# A nanobody against a clostridial thioesterase domain

The starting design is a 116-residue nanobody that sits against several strands and neighbouring loops of its target, a thioesterase domain-containing protein from Clostridia.

Target sequence: MKAINGGIDKKLFEELLKINRSTNFHQLIGVHVAELGKGYAVTKMEIEEKHLNPFGIAHGGVLFSLMDITMGMAARTVGKQVVTLEMNINYVSPANLVDKVKAIGKIVHAGNKTTVAVCEAYTEEGRLLAVARETFFNM

Starting nanobody: QVQLQESGGGLVQAGGSLRLSCVASGRTSNLFPSVWFRQAPGKERKFVAAISDGRTYYAESVKGRFTISRDNAKNTVHLQMNSLKPEDTAVYYCHSIKFGSAKSYWGKGTQVTVSS

Predicted structure:
């Protein structure tokens, strides 16, 4: 499925898709961009065996990584190049093998020195998996 | 669930104007952003305009001719299209995402036809 450009510069849109495809960690997790627009990003992935913790559900680090990537992309859509200062996540329900997961990240503050985003992750069926908030330093 | 319904399309002569509306109904809290796309026959859907947190954004091809606005009291987004050209002929779709589910919503579209 082709990613949707919801109104960012075409060159930036294509750059962010290329960065995602070329970043080894993003490909290790299996992150795909679904949509990018001003102040938001939507990503998706599927839970595979490599993602599972010892109890047979997705490792918490997997959703953390998906949501961190998603909020970072949202920051890029408003012109911020960022590094993580702090991220908080609450896991609400488990992600299971073969679950299709979507994350939606939204910028809530885009300041001179910091950017703050929120993110929620869901199964394709709409079950809430996790909620997150992230503060970035702007480079 | 959320339903998006476009209206206001039609046939207009080049240089004319149309005003499109997109009404959101159902469980409409946390819809973000509001985006107009258009699709000409045989072409991909293309971004036209967006409104997000009071800010507006436009495709280069429509800047200065189209204005997007939002009426929060009526859960309605408008696209005022002035100085219409035959290349604006397309089905116009409104689009939004519900933050509470990450689900993507699209209207069924409204046809705009601009004759020369």
């Amino acid at each position: 499925m082709k990613a949707i450009n919801g109104g960012i510069d075409k060159k930036l849109f294509e750059e962010l898709l290329k960065i995602n495809r070329s970043t080894n960690f993003h490909q290790l997790i299996g992150v795909h961009v679904a949509e990018l627009g001003k102040g938001y990003a939507v990503t998706k992935m599927e839970i595979e065996e490599k993602h599972l913790n010892p109890f047979g559900i997705a490792h918490g680090g997997v959703l953390f990584s998906l949501m961190d990537i998603t909020m970072g992309m949202a920051a890029r859509t408003v012109g911020k190049q960022v590094v993580t200062l702090e991220m908080n996540i609450n896991y609400v329900s488990p992600a299971n093998l073969v679950d299709k997961v979507k994350a939606i990240g939204k910028i809530v503050h885009a300041g001179n020195k910091t950017t703050v985003a929120v993110c929620e992750a869901y199964t394709e069926e709409g079950r809430l998996l996790a909620v997150a908030r992230e503060t970035f330093f702007n480079m | 669930q959320v339903q998006l319904q476009e209206s206001g399309g039609g046939l207009v002569q080049a240089g004319g104007s149309l005003r499109l509306s997109c009404v959101a109904s159902g469980r409409t809290s946390n819809l973000f952003p509001s985006v107009w796309f258009r699709q000409a026959p045989g072409k991909e859907r293309k971004f036209v305009a967006a409104i997000s947190d009071g800010r507006t954004y436009y495709a280069e091809s429509v800047k200065g001719r189209f204005t997007i606005s939002r009426d929060n009291a009526k859960n309605t987004v408008h696209l005022q299209m002035n100085s219409l050209k035959p290349e604006d002929t397309a089905v116009y779709y409104c689009h939004s995402i519900k933050f509470g589910s990450a689900k993507s919503y699209w209207g069924k579209g409204t046809q705009v036809t601009v004759s020369s």

Numbering runs sequentially along each chain and follows no antibody scheme. All structures and outcomes here are predictions, with no experiment behind them.

The nanobody's CDR3 lies across the strands. Its His95 hydrogen bonds to target Glu35, while Ile97, Phe99 and Ala102 gather around target Ile104, and the loop's backbone hydrogen bonds to target Tyr122. In CDR1, Phe32 and Pro33 rest on target Tyr40, and in CDR2, Tyr57 leans on target Lys38. Framework residues Phe37 and Phe47 cover the target's N-terminal loop, where the nanobody's Glu44 forms a salt bridge with target Lys2.

Each design is made from the best one so far, called the template, and is compared with it.

## Where the three CDRs meet the target

A102R replaces a CDR3 alanine that nestles against target Lys102, Ile104 and Tyr122. The design ranks far worse, and the nanobody can no longer be placed reliably. Arginine is probably too long for this site, and it brings a positive charge close to the target's lysine.

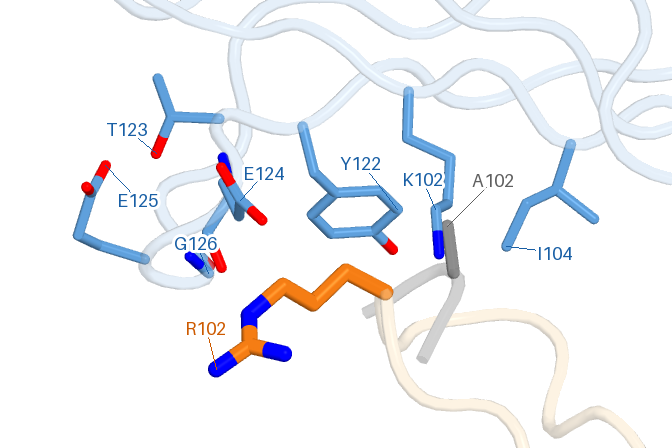
A102R, with the old side chain in gray, the new one in orange, and target residues including Lys102, Ile104 and Tyr122 in blue. In every panel, a dashed line is a polar contact in that particular model; the text goes by what most predictions agree on, which may be fewer bonds.

F32L alters the CDR1 residue that lies against target Tyr40 and Lys106. The predicted effect is negative. Leucine keeps target Tyr40 and reaches Ile104 but gives up Lys106, which suggests that a broad aromatic face spans this patch better than a branched side chain.

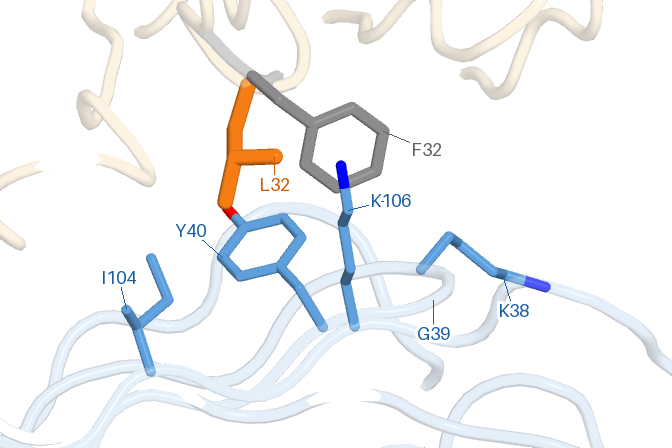
F32L beside target Tyr40, Ile104 and Lys106.

A50H puts a ring in place of a CDR2 alanine that only grazes target Gly6. It is predicted to be strongly deleterious, and no dependable model of the complex emerges. Crowding is a plausible cause, since a residue with little contact may still have little room.

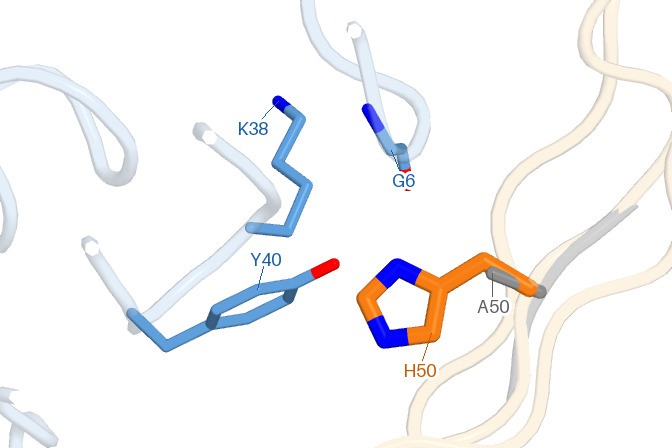
A50H with target Gly6, Lys38 and Tyr40.

F32E/G100I changes both the phenylalanine on target Tyr40 and Lys106 and the CDR3 glycine whose backbone bonds to target Tyr122. The pair is far inferior by the score and leaves the nanobody's position uncertain. Lost aromatic packing or added bulk in the loop could each be responsible.

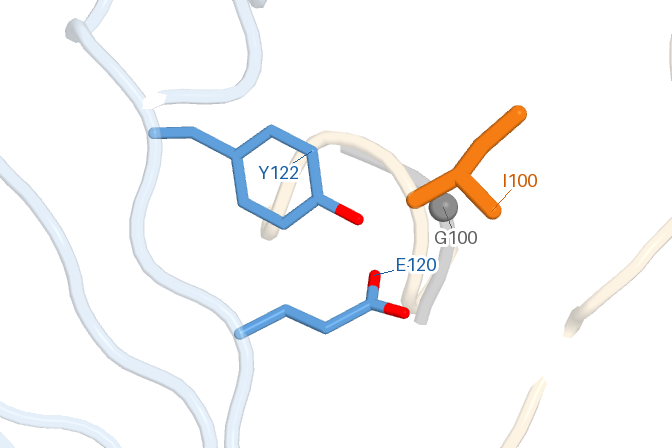
G100I near target Glu120 and Tyr122.

G100M changes only that glycine, again next to target Tyr122. The design ranks worse, although the backbone hydrogen bond survives. The contacts do not explain the loss, but glycine may allow a loop shape that is harder to adopt with a side chain.

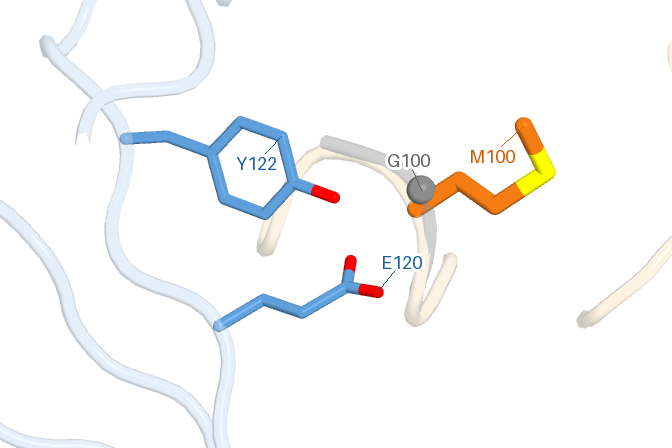
G100M near target Glu120 and Tyr122.

## CDR1, CDR2 and the surface around target Lys38

D53G removes a CDR2 aspartate that makes only glancing contact with target Lys106. The mutation is predicted to be beneficial, and this design becomes the template. Gly53 has no persistent contact of its own, but its neighbour Ser52 now packs against target Lys38 and hydrogen bonds to that residue's backbone. The gain seems indirect, with glycine perhaps letting the loop settle closer.

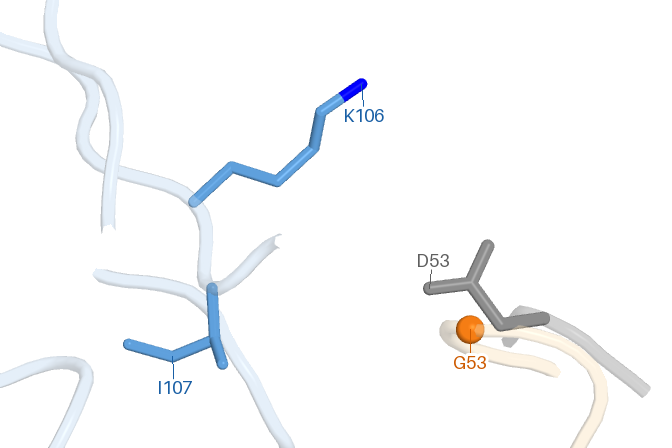
D53G with target Lys106 and Ile107.

S52K replaces the serine that now holds target Lys38. The design ranks far worse. Lys52 merely brushes target Lys38 and Gly39, and the hydrogen bond is gone. A short hydroxyl side chain probably suits this close approach to the backbone, whereas lysine is long and faces a like charge.

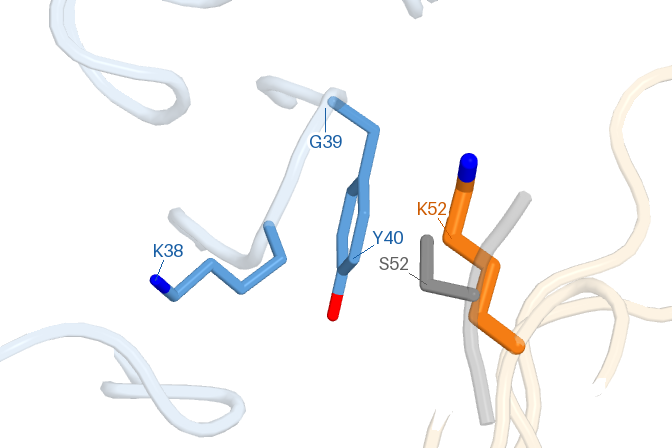
S52K beside target Lys38, Gly39 and Tyr40.

V35A trims a CDR1 valine at the fringe of target Gly6 and Tyr40. It is expected to hurt. Ala35 makes no lasting contact, and the nanobody's Ser52 loses both its bond and its packing with target Lys38. Valine may therefore support the neighbouring loop while contributing little contact itself.

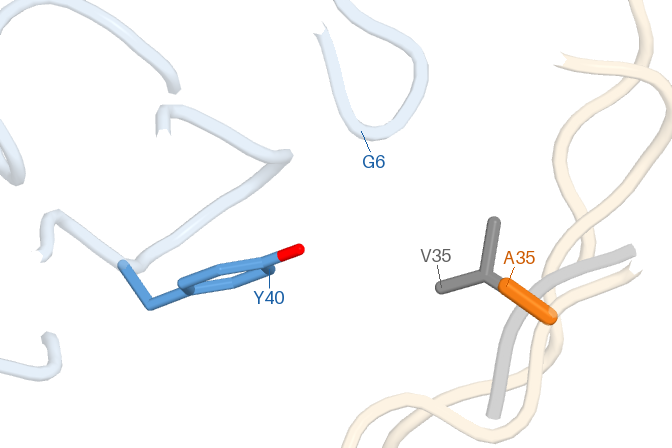
V35A with target Gly6 and Tyr40.

P33Y/Y57Q changes the proline on target Tyr40 and the tyrosine on target Lys38. The predicted effect is strongly negative. Both new residues keep those partners, Tyr33 adds a hydrogen bond to the backbone of target Gly6, and the nanobody's Ala102 trades target Ile104 for Glu124. Meanwhile, Ser52 in CDR2 lets go of target Lys38. Such scattered changes suggest that the nanobody has shifted, though neither mutation can be blamed alone.

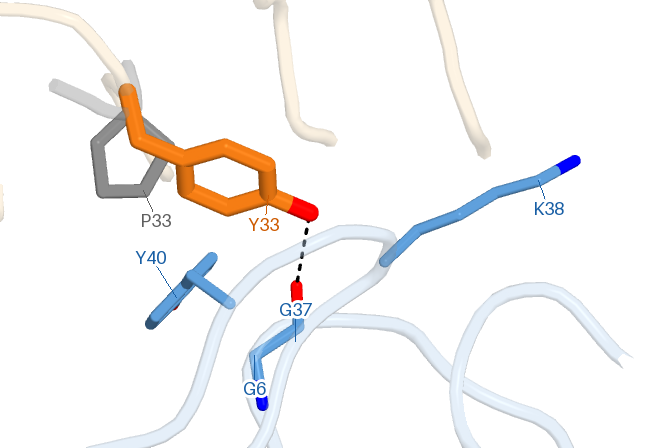
P33Y among target Gly6, Lys38 and Tyr40.

## CDR3 along the target strands

G100L, made on the D53G template, returns to the glycine that bonds to target Tyr122. It is far inferior by the score. The backbone bond remains, but the nanobody's Ser52 stops packing against target Lys38. Like methionine, leucine gains no contact in return for its bulk, consistent with a loop that works best with glycine.

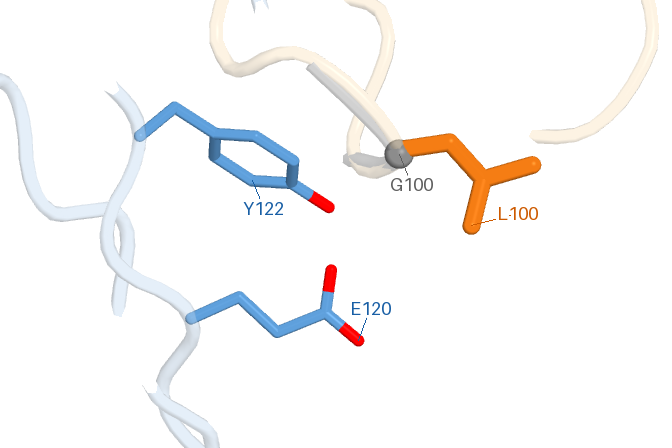
G100L near target Glu120 and Tyr122.

F99A removes the ring that covers target Ile104, Lys106 and Glu120. The design ranks far worse. Ala99 retains only the backbone bond to target Tyr122, and the nanobody's Ser52 again loses its packing. The ring probably acts as an anchor, burying the target's isoleucine along with the nonpolar stems of the two charged residues.

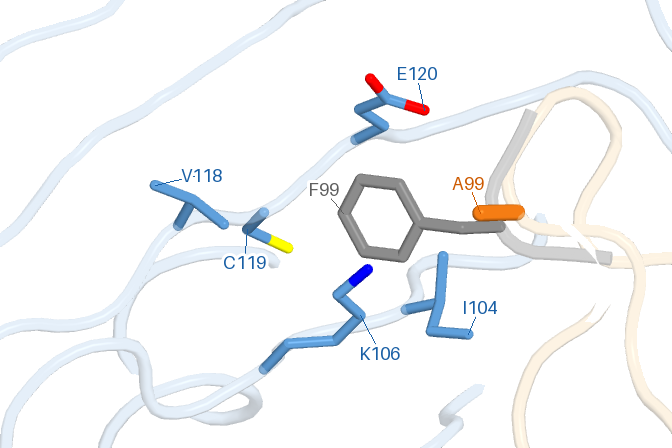
F99A over target Ile104, Lys106, Val118 and Glu120.

F99L/S101T puts leucine at the same site and threonine in place of a serine that skims target Tyr122. The combination is predicted to be strongly deleterious. Leu99 keeps the backbone bond but packs only against target Ile104, while Thr101 meets target Gly126. The nanobody's Ser52 and Ala102 lose their packing with target Lys38 and Ile104, respectively. The missing ring is a likely cause, given F99A, but threonine may contribute.

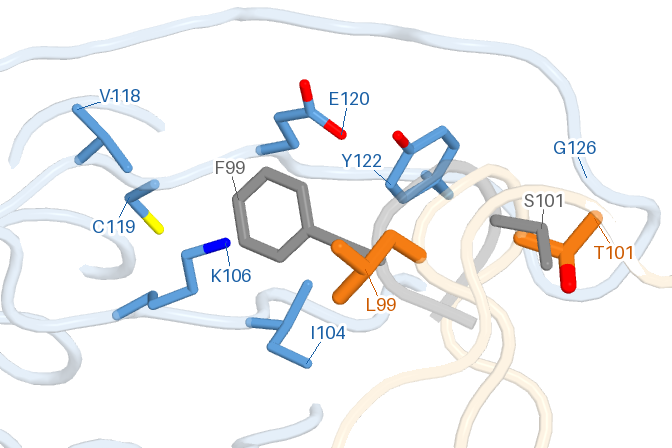
F99L/S101T with target Ile104, Lys106, Glu120, Tyr122 and Gly126.

## Around target Tyr40 and Glu35

P33S/A50R replaces the proline resting on target Tyr40 and the alanine near target Gly6. The design is far inferior by the score, with no trustworthy placement on the target. Bulk at position 50 would fit the A50H result, although the loss of proline's rigid ring may also matter.

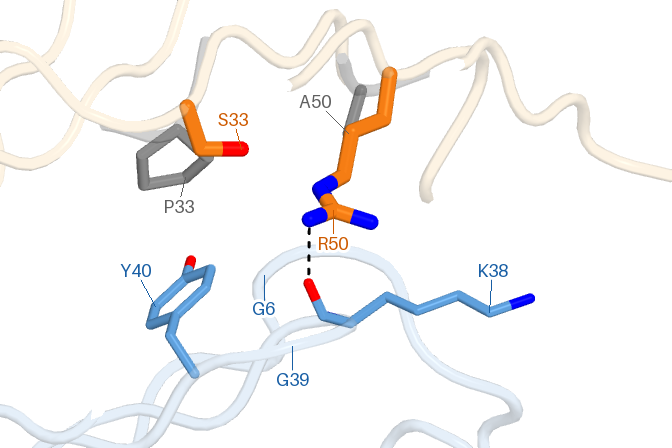
P33S/A50R with target Gly6, Lys38 and Tyr40.

H95Y exchanges the histidine that touches and hydrogen bonds to target Glu35. It is expected to hurt greatly, and the complex cannot be modelled with confidence. Tyrosine can also donate a hydrogen bond, but its hydroxyl lies farther from the backbone and would probably overshoot the carboxylate.

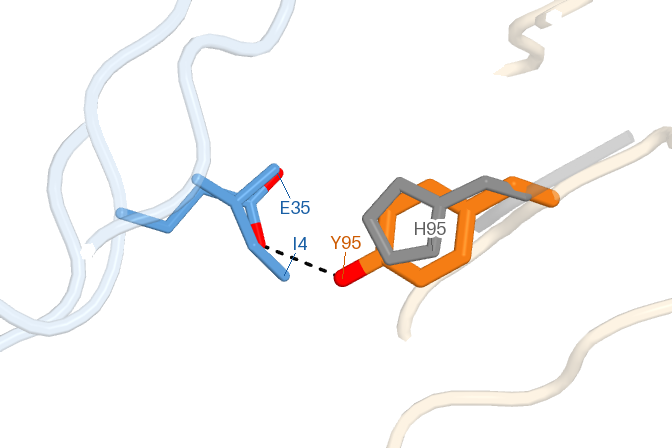
H95Y beside target Ile4 and Glu35.

I97L/K103Y alters an isoleucine that in the template rests on target Tyr40 and Ile104, together with a lysine in marginal contact with target Glu124 and Glu125. The design ranks better, and both mutations join D53G in the template. Leu97 lies against target Tyr40 and Val42, while Tyr103 remains peripheral. The nanobody's Gly100 gains a backbone bond to target Glu120 and its Ser104 bonds to target Lys102, although its Ala102 leaves target Ile104. This design alone cannot divide the credit between the two mutations.

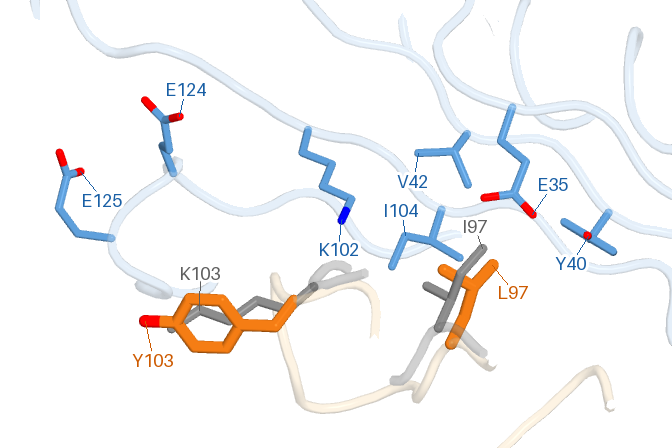
I97L/K103Y with target Tyr40, Val42, Lys102, Ile104, Glu124 and Glu125.

L97I reverts the leucine on target Tyr40 and Val42 while keeping the nanobody's Tyr103. The predicted effect is strongly negative. Ile97 returns to target Tyr40 and Ile104, and the nanobody's Ser104 loses its bond. New contacts from Ala102 to target Lys102 and from Tyr103 to the backbone of target Glu125 do not compensate. The earlier gain thus depends on Leu97, presumably because leucine branches farther from the backbone and can reach target Val42.

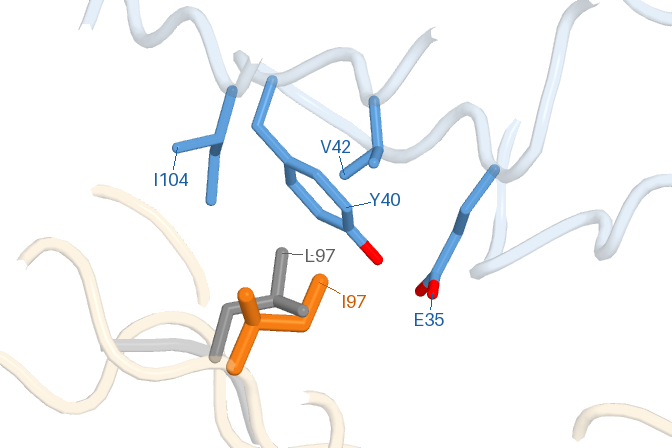
L97I among target Glu35, Tyr40, Val42 and Ile104.

## Beside target Lys38 and Lys102

Y57S shortens the CDR2 tyrosine that leans on target Lys38. The design is inferior by the score. Ser57 only grazes target Gly7, and the nanobody's Ser52 loses its hydrogen bond. The ring probably steadies this region by lying along the hydrocarbon part of the target's lysine.

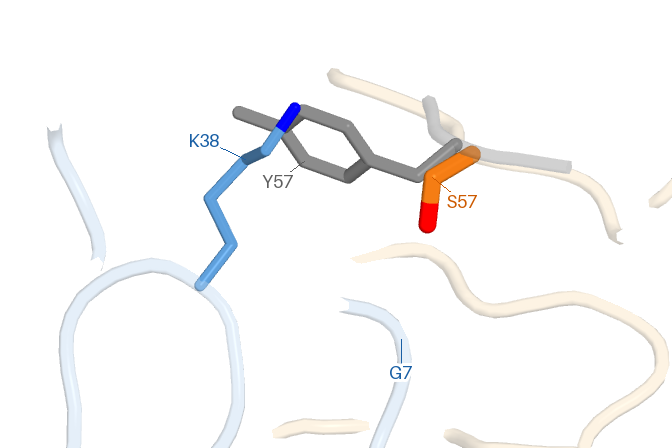
Y57S with target Gly7 and Lys38.

S104D replaces the CDR3 serine that hydrogen bonds to target Lys102. The mutation is expected to help and is carried forward. Asp104 forms a salt bridge with the same lysine, so the likely benefit is a complementary charge added where a polar contact is already in place.

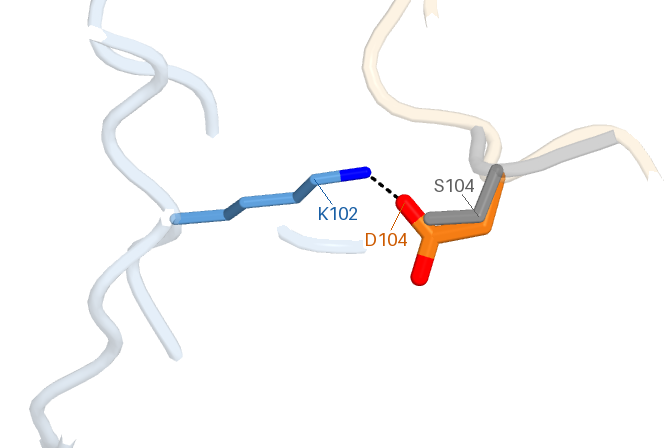
S104D facing target Lys102.

## The interface as a whole

The best design carries D53G/I97L/K103Y/S104D. It ranks far better than the starting nanobody, and its interface is predicted with confidence.

Final nanobody: QVQLQESGGGLVQAGGSLRLSCVASGRTSNLFPSVWFRQAPGKERKFVAAISGGRTYYAESVKGRFTISRDNAKNTVHLQMNSLKPEDTAVYYCHSLKFGSAYDYWGKGTQVTVSS

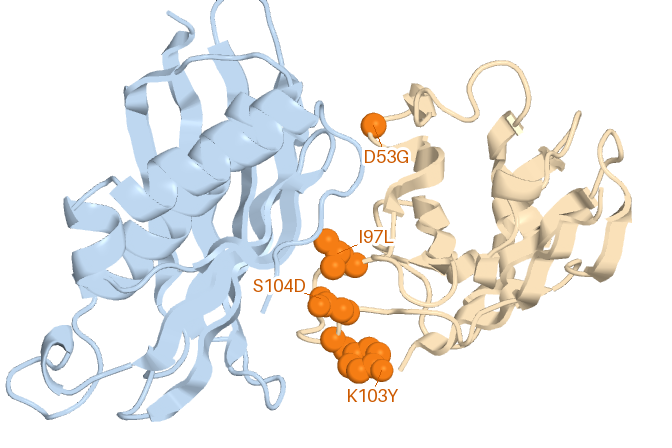
The final complex, with the target in pale blue, the nanobody in pale orange and the side chains that differ from the start as orange spheres.

The predictions favor a binder whose CDR3 fits the target's exposed strands closely. That means an aromatic Phe99 over target Ile104 and Lys106, Leu97 in preference to isoleucine against target Tyr40 and Val42, and backbone hydrogen bonds to target Glu120 and Tyr122. Matched polar partners flank this core, with His95 meeting target Glu35 and an acidic Asp104 meeting target Lys102. The nanobody's Tyr103 is retained, but its own value is unproven.

Outside CDR3, the models prefer aromatic rings at binder positions 32 and 57, a supporting valine at 35, and a small Ser52 that reaches the backbone of target Lys38, apparently helped by Gly53. The nanobody's Pro33 is changed only in paired mutations and its framework contacts are never mutated, so their requirements are less certain.

The changes to avoid, by these predictions, are bulky side chains at binder positions 50, 52, 100 and 102, tyrosine at 95, and loss of the rings at 32, 57 and 99. Small residues seem to matter here as much as large ones, probably because they let the loops lie close to the target.